# Designing a minibinder against a viral DM2 domain-containing protein

The target is a DM2 domain-containing protein from Phycodnaviridae.

Target sequence: MSTDSTHTCDTCLCEITALRNELKSLTKIVRKIKSKLDDPNGEKSAKRAKNNGFNREQKISEELRTFLGLPEGQLVSRSTVTKSINEYVKANGLKHPDNGRILVLDQKLRDLLKPPADVQVTFLNLQKFLSPHYTKVEA

Starting binder: SKRRRDRMEIKQLIKENYYGILDEDAEDYYGTSLKELDLEDIEDLFEEDDSAKTMFNWLTEIIMDNFGFSKKEAKEVIYEAFDEGKNQ

Here is the predicted structure of the unmutated complex.
């Protein structure tokens, strides 16, 4: 038997918080159940994961296609492009000698990425300079 | 400190360059944007979605190799960056 001394404000907040957490957990379960009902063997989910976000294959610009040496019309993911650029950097020794996270661009890569003069290109901001090559594709 | 500056730089670059990509994965996986997810949901996304996992592994590798972070520290910074990106 509890008294009224700790009542309403603190106890209600704890119970409201617990109910909110339970609701969030239930919502997650419902989403997973719905996904299983819509895709019982996981085939659609596996296809979506392969073709979404970082792994989504998409059209690329002519400049990027030519840089990568790919045939016309080939779709490429951000992950594949990023790996290819990384390999190019390693093969051509384009890491800054004093700070390996900074790229020292050769002319070919500079013509592709076109960074502003006051911006250093790194492995972390590389996607910023690749982004126009994913969105500038002709229909 | 230098480590603190590096963490801030890493988080800013992730927010600027990778947040939108993960947001696509969240929309497909959960039917909602990253903005509506808590940290546990984001962790689950990185573990269960192949695209998100590929990005997470790439970022972890880059942070370890280029900033000298441990694997644990790199993962923590990545989680912090995406969680903070929800709040702009």
């Amino acid at each position: 038997m509890s008294t009224d001394s700790t009542h309403t404000c603190d106890t209600c907040l704890c119970e409201i918080t617990a109910l909110r957490n339970e609701l969030k957990s239930l919502t997650k379960i419902v989403r997973k159940i719905k996904s299983k009902l819509d895709d019982p063997n996981g085939e659609k989910s596996a296809k979506r994961a392969k073709n979404n976000g970082f792994n989504r294959e998409q059209k690329i610009s002519e400049e990027l296609r030519t840089f990568l040496g790919l045939p016309e019309g080939q779709l490429v993911s951000r992950s594949t492009v990023t790996k290819s650029i990384n390999e190019y950097v390693k093969a051509n020794g384009l890491k800054h000698p004093d700070n390996g996270r900074i790229l020292v661009l050769d002319q070919k890569l500079r013509d592709l990425l076109k960074p502003p003069a006051d911006v250093q290109v790194t492995f972390l901001n590389l996607q910023k300079f690749l982004s126009p090559h994913y969105t500038k594709v002709e229909a | 400190s230098k480590r603190r500056r590096d963490r801030m730089e890493i988080k800013q670059l992730i927010k600027e360059n990778y947040y939108g990509i993960l947001d696509e994965d969240a929309e497909d996986y959960y039917g909602t944007s990253l903005k509506e997810l808590d940290l546990e949901d984001i962790e689950d996304l990185f573990e269960e979605d192949d695209s998100a996992k590929t990005m997470f592994n790439w970022l972890t590798e880059i942070i370890m190799d280029n900033f000298g972070f441990s694997k644990k520290e790199a993962k923590e910074v990545i989680y912090e960056a995406f969680d903070e990106g929800k709040n702009q």

All structures and effects on binding described here are computed predictions, not laboratory measurements.

## The helix 3 serine and the contacts of helices 1 and 2

The first mutant carries Ser51Asn. In the starting design, our first baseline, this helix 3 serine hydrogen-bonds to the backbone of target Phe54 and Asn55. The predicted effect is negative. No reliable bound arrangement emerges, perhaps because the longer amide cannot sit so close to that backbone.

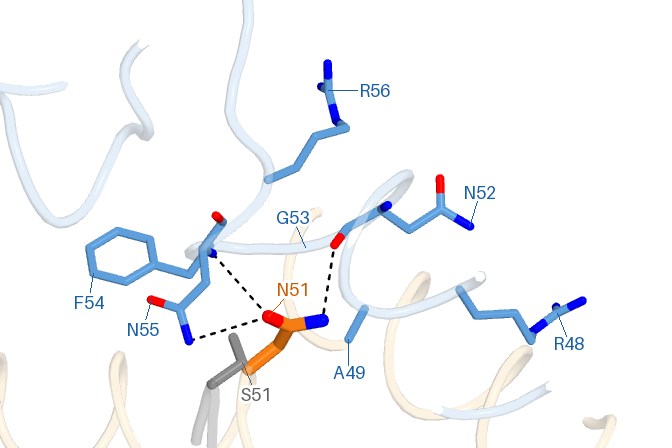
Ser51Asn beside target Asn52, Phe54 and Asn55, with the old side chain gray, the new one orange and target residues blue. In every panel, a dashed line is a polar contact in that particular model; a bond that most other predictions lack is treated as absent in the text.

Next come Leu13Glu in helix 1 and Asp41Trp in helix 2. The leucine touches target Leu124, and the aspartate forms a salt bridge with target Lys28. Computed binding goes up, and both replacements enter the baseline. Glu13 contacts target Leu124 and Asn125, while Trp41 lies against target Thr27, Lys28 and Arg31. Broader packing may outweigh the lost salt bridge, but neither replacement can be credited alone.

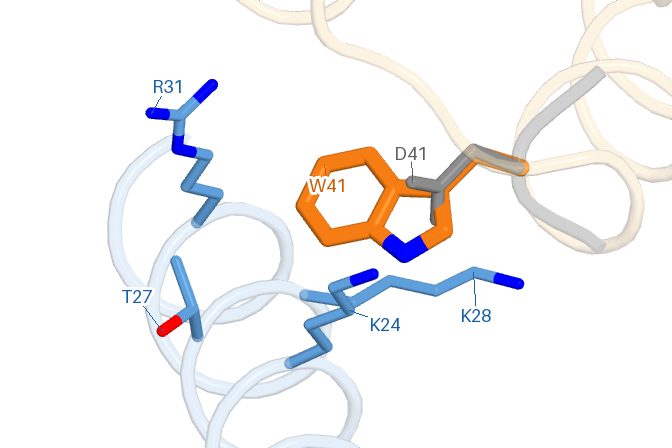
Asp41Trp with target Lys24, Thr27, Lys28 and Arg31.

## Helix 1 opposite target Asn52 and Leu124

Asp25Tyr puts an aromatic ring where a helix 1 aspartate hydrogen-bonds to target Asn52. This is expected to hurt badly. The binder can no longer be placed with confidence, which suggests that the site suits a short acid better than a bulky ring.

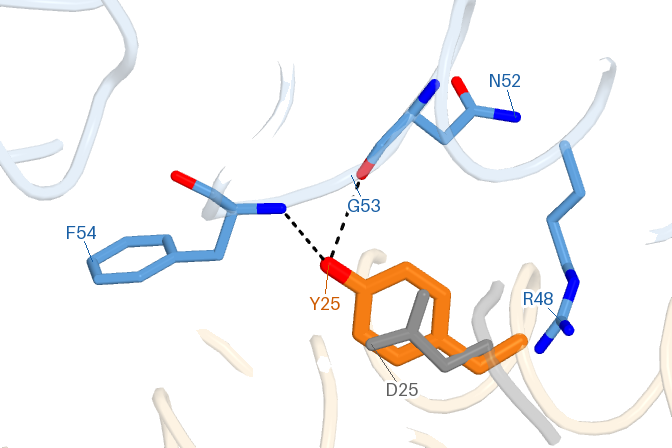
Asp25Tyr near target Arg48, Asn52, Gly53 and Phe54.

Another mutant combines Asp28Thr and Asp38Leu. Binder Asp28 touches target Arg48 and hydrogen-bonds to target Asn52, whereas Asp38, in a binder loop, has no consistent partner. The pair is computed to be strongly unfavorable. There is no dependable complex to inspect, although removing two negative charges could weaken attraction to this lysine- and arginine-rich surface.

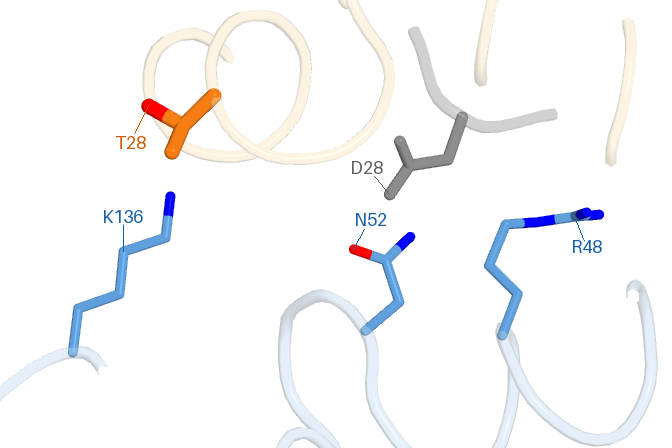
Asp28Thr, overlaid on the baseline's pose, near target Arg48 and Asn52.

Glu13Trp revisits the binder position touching target Leu124 and Asn125. Computed binding goes down. The tryptophan touches Leu124 and hydrogen-bonds to its backbone, but loses Asn125. Binder Ile10, Tyr18 and Asp25 also lose contacts with target Leu124, Gln127 and Asn52, respectively, so the large ring may displace helix 1.

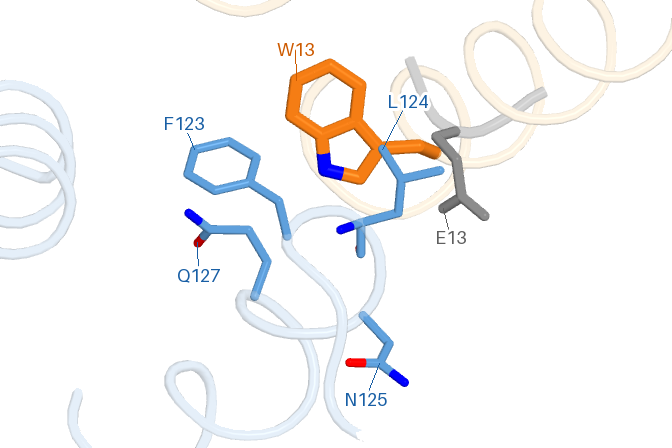
Glu13Trp with target Phe123, Leu124, Asn125 and Gln127.

## Helix 3 along target Phe54 and Phe123

Trp58Phe and Asn66Ile arrive together. Binder Trp58 rests on target Thr82 and Asn86, while binder Asn66 hydrogen-bonds to target Lys95 and touches target Gly100, Arg101 and Phe123. Their predicted effect is negative. Phe58 now meets target Phe54 and Thr82. Ile66 keeps the packing but loses the hydrogen bond, and binder Asp25 loses its bond to target Asn52. Missing polar contacts may be responsible, though the two replacements are not separated here.

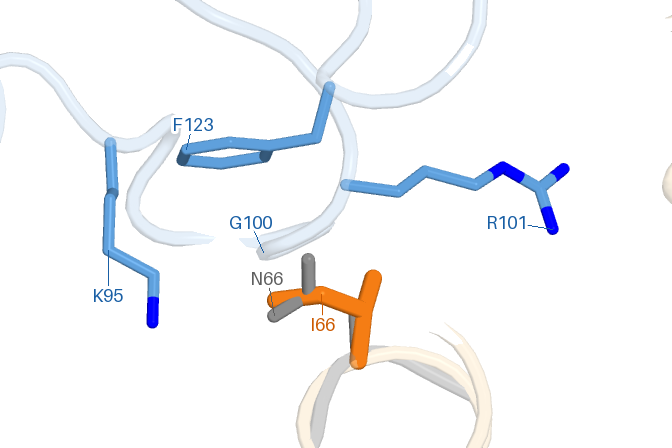
Asn66Ile, with the old binder overlaid on the new pose, among target Lys95, Gly100, Arg101 and Phe123.

Ser51Asp with Ile62Phe changes the serine that, in this baseline, bonds to the backbone of target Asn52 and Phe54, and an isoleucine lying against target Phe123 and Leu124. Computed binding drops steeply. Asp51 bonds to the backbone of target Phe54 and Asn55, and Phe62 keeps the same partners. Binder Asp28 gains polar contacts, while Asp25 and Asn66 each lose a contact. These exchanges do not readily explain so large a drop.

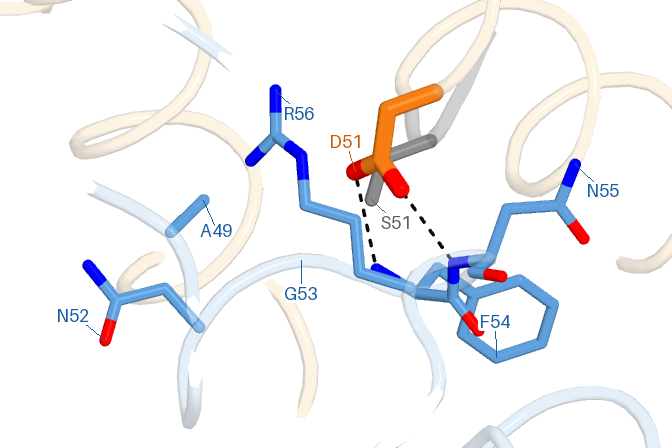
Ser51Asp beside the target loop from Asn52 to Arg56.

Trp58Leu, made alone, replaces the ring on target Thr82 and Asn86 with an aliphatic side chain. The predicted effect is about neutral, so the baseline keeps tryptophan. Leu58 touches target Phe54 and Thr82, binder Tyr18 reaches target Phe54, and binder Asp65 and Asn66 gain backbone hydrogen bonds. These gains may offset the loss of the Asn86 contact and of binder Asp25's hydrogen bond.

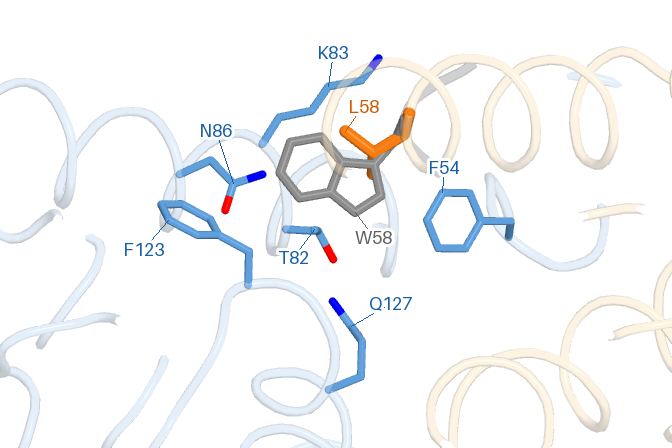
Trp58Leu with target Phe54, Thr82, Lys83 and Asn86.

Asp49Gly and Met55Lys alter a binder loop residue with no regular partner and a helix 3 methionine that contacts target Phe54. The combination is expected to hurt severely, and it yields no trustworthy binding mode. Burying a charge against the phenylalanine could be costly, and glycine could loosen the loop, but either explanation is an inference.

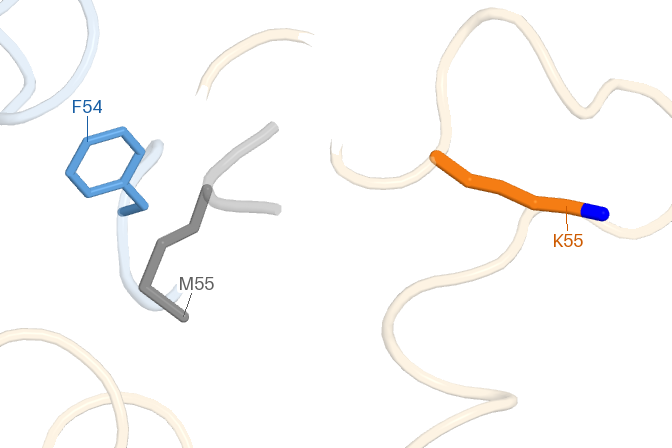
Met55Lys, overlaid on the baseline's pose, beside target Phe54.

## Charged and polar partners on the target

Glu24Ile is paired with Asp38Leu. The helix 1 glutamate forms a salt bridge with target Arg56, while the loop aspartate has no lasting contact. The predicted effect is strongly negative, and the binder's placement becomes uncertain. Losing the salt bridge is a plausible cause. However, Asp38Leu also appears in the earlier Asp28Thr mutant and could contribute to both results.

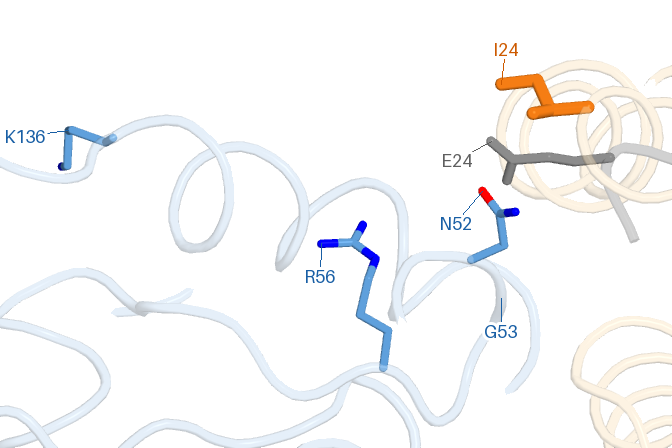
Glu24Ile near target Asn52, Gly53 and Arg56.

Thr54Asp changes a helix 3 residue that touches target Phe54 and hydrogen-bonds to target Asn55. Computed binding stays about level, and the replacement is not kept. Aspartate preserves the hydrogen bond but gives up the packing, possibly balanced by a new salt bridge between binder Asp38 and target Lys24.

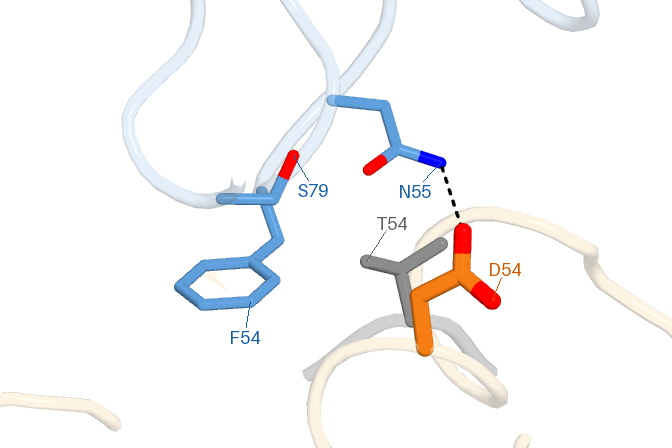
Thr54Asp with target Phe54, Asn55 and Ser79.

In helix 2, Asp44Asn neutralizes an aspartate that forms salt bridges with target Lys28 and Lys32. It is computed to be unfavorable. Asparagine still touches Lys28, but both bridges disappear. Because the two side chains are nearly the same size, charge is probably what matters.

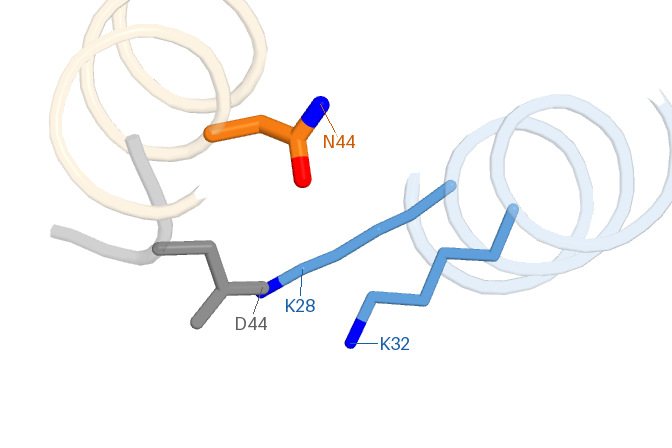
Asp44Asn with target Lys28 and Lys32.

Phe67Glu replaces a helix 3 ring resting against target Arg101 and Leu124. It is expected to make little difference, and phenylalanine stays. The glutamate loses Leu124 but forms a salt bridge with Arg101, apparently an even trade of hydrophobic contact for charge pairing.

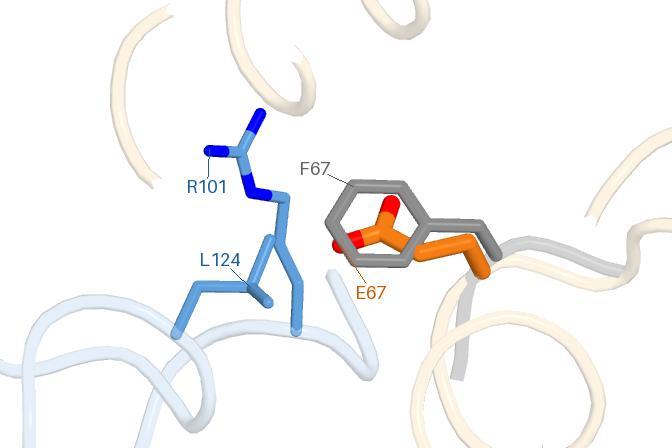
Phe67Glu with target Arg101 and Leu124.

## Helices 1 and 3 around the target's aromatic residues

Trp58Ile tries a beta-branched side chain in place of the tryptophan on target Thr82 and Asn86. The predicted effect is positive, and Ile58 joins Glu13 and Trp41 in the baseline. It contacts target Phe54 and Lys83. Binder Tyr18 reaches target Phe54, and the backbones of binder Asp65 and Asn66 bond to target Lys95 and Arg101, although two hydrogen bonds to target Asn52 are lost. Leucine brings the same surrounding gains without a predicted benefit, so the difference may lie in isoleucine's shape and its fit against Lys83.

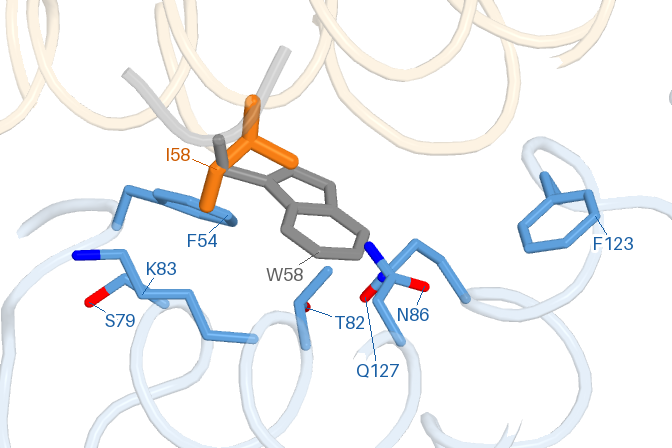
Trp58Ile among target Phe54, Ser79, Thr82, Lys83 and Asn86.

Tyr18Leu changes the helix 1 tyrosine that now touches target Phe54 and Gln127 and hydrogen-bonds to the latter. Computed binding falls sharply, with no well-defined complex. Leucine has neither the ring's reach nor its hydroxyl, and either may be needed here.

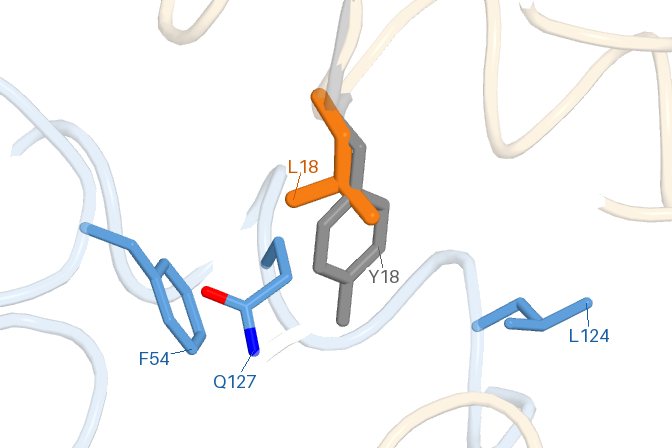
Tyr18Leu, overlaid on the baseline's pose, with target Phe54, Leu124 and Gln127.

The next mutant has Glu13Phe and Glu40Gln. Binder Glu13 contacts target Leu124 and Asn125, while Glu40 in helix 2 only grazes target Lys24. Together they are computed to be very unfavorable. Phe13 keeps only Leu124, and Gln40 has no stable partner. Despite some gains elsewhere, binder Ile10 loses target Leu124 and binder Tyr18 loses target Gln127. The resemblance to Glu13Trp suggests that a ring at position 13 disturbs its neighbors, though Glu40Gln may share the blame.

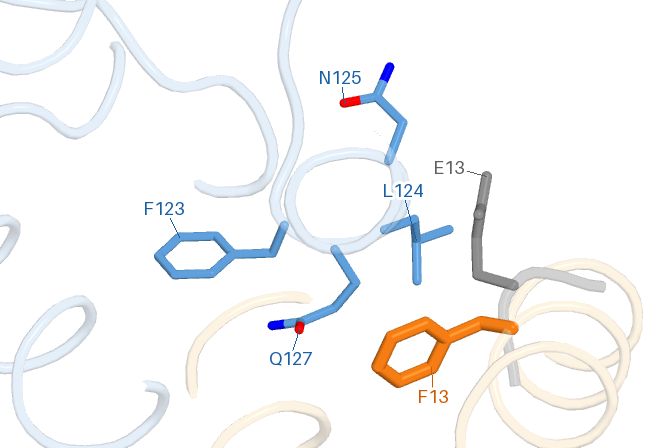
Glu13Phe with target Phe123, Leu124, Asn125 and Gln127.

Asn66Ile now appears alone. In this baseline the asparagine touches target Phe123 and makes a backbone-to-backbone hydrogen bond with target Arg101. The replacement is expected to hurt greatly. Isoleucine contacts target Gly100, Arg101 and Phe123, but the backbone bond is gone, as are the contacts of binder Ile62 with target Phe123 and binder Asp65 with target Lys95. The branched side chain may unseat this end of helix 3, which would also fit the earlier double mutant.

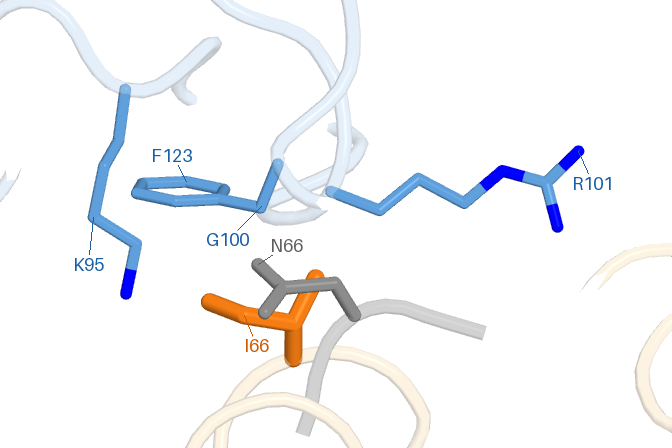
Asn66Ile among target Lys95, Gly100, Arg101 and Phe123.

Ile21Tyr enlarges a helix 1 residue lying against target Gly53, Phe54 and Arg78. Computed binding goes up, and the replacement is kept. Tyrosine retains those partners and adds a hydrogen bond to Arg78. Binder Asp25 and Asp28 gain contacts with target Asn52, and binder Asp6 pairs with target Arg101, while binder Thr54 loses its packing against target Phe54. A ring with a polar tip probably suits this partly aromatic, partly charged site.

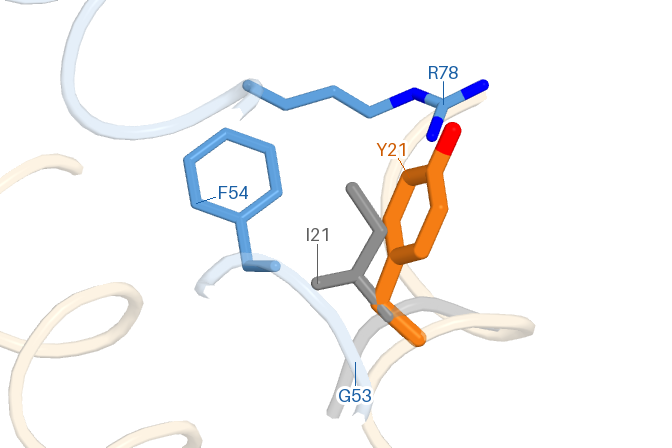
Ile21Tyr with target Gly53, Phe54 and Arg78.

## The whole interface

The best design carries Leu13Glu, Ile21Tyr, Asp41Trp and Trp58Ile. Its predicted binding is far better than that of the start, and its interface is modelled with confidence. Trp41 is no longer among its steady contacts, so that residue's contribution remains uncertain.

Final binder: SKRRRDRMEIKQEIKENYYGYLDEDAEDYYGTSLKELDLEWIEDLFEEDDSAKTMFNILTEIIMDNFGFSKKEAKEVIYEAFDEGKNQ

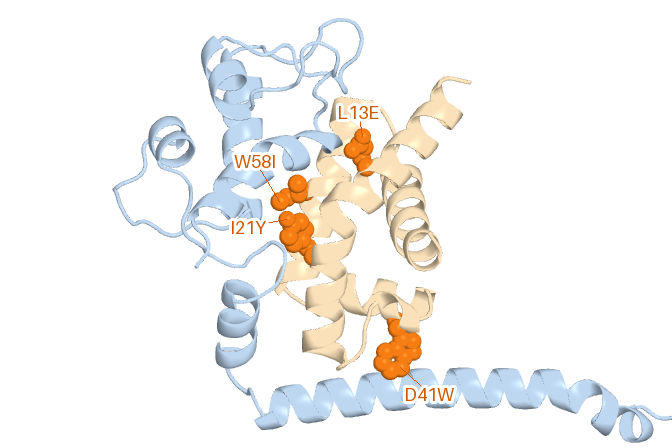
The final complex, with the target pale blue, the binder pale orange and side chains that differ from the start as orange spheres.

The predictions favor a binder that covers target Phe54, Phe123 and Leu124 with hydrophobic side chains from helices 1 and 3. On the binder, these include Ile10, Met55, Ile62, an isoleucine at 58, and tyrosines at 18 and 21 that also hydrogen-bond to target Gln127 and Arg78. Where the binder meets the backbone of target loops, small polar residues are preferred, namely Ser51 and Asn66. Binder position 54 accepts threonine or aspartate, and 67 accepts phenylalanine or glutamate.

Around this center, the predictions favor acids facing the target's basic and polar residues. The clearest case is binder Asp44, with support for Asp25 and less direct evidence for Glu24 and Asp28. They argue against removing those charges, placing aromatic rings at binder positions 13 or 25, enlarging Ser51, or exchanging Tyr18 or Asn66 for an aliphatic side chain.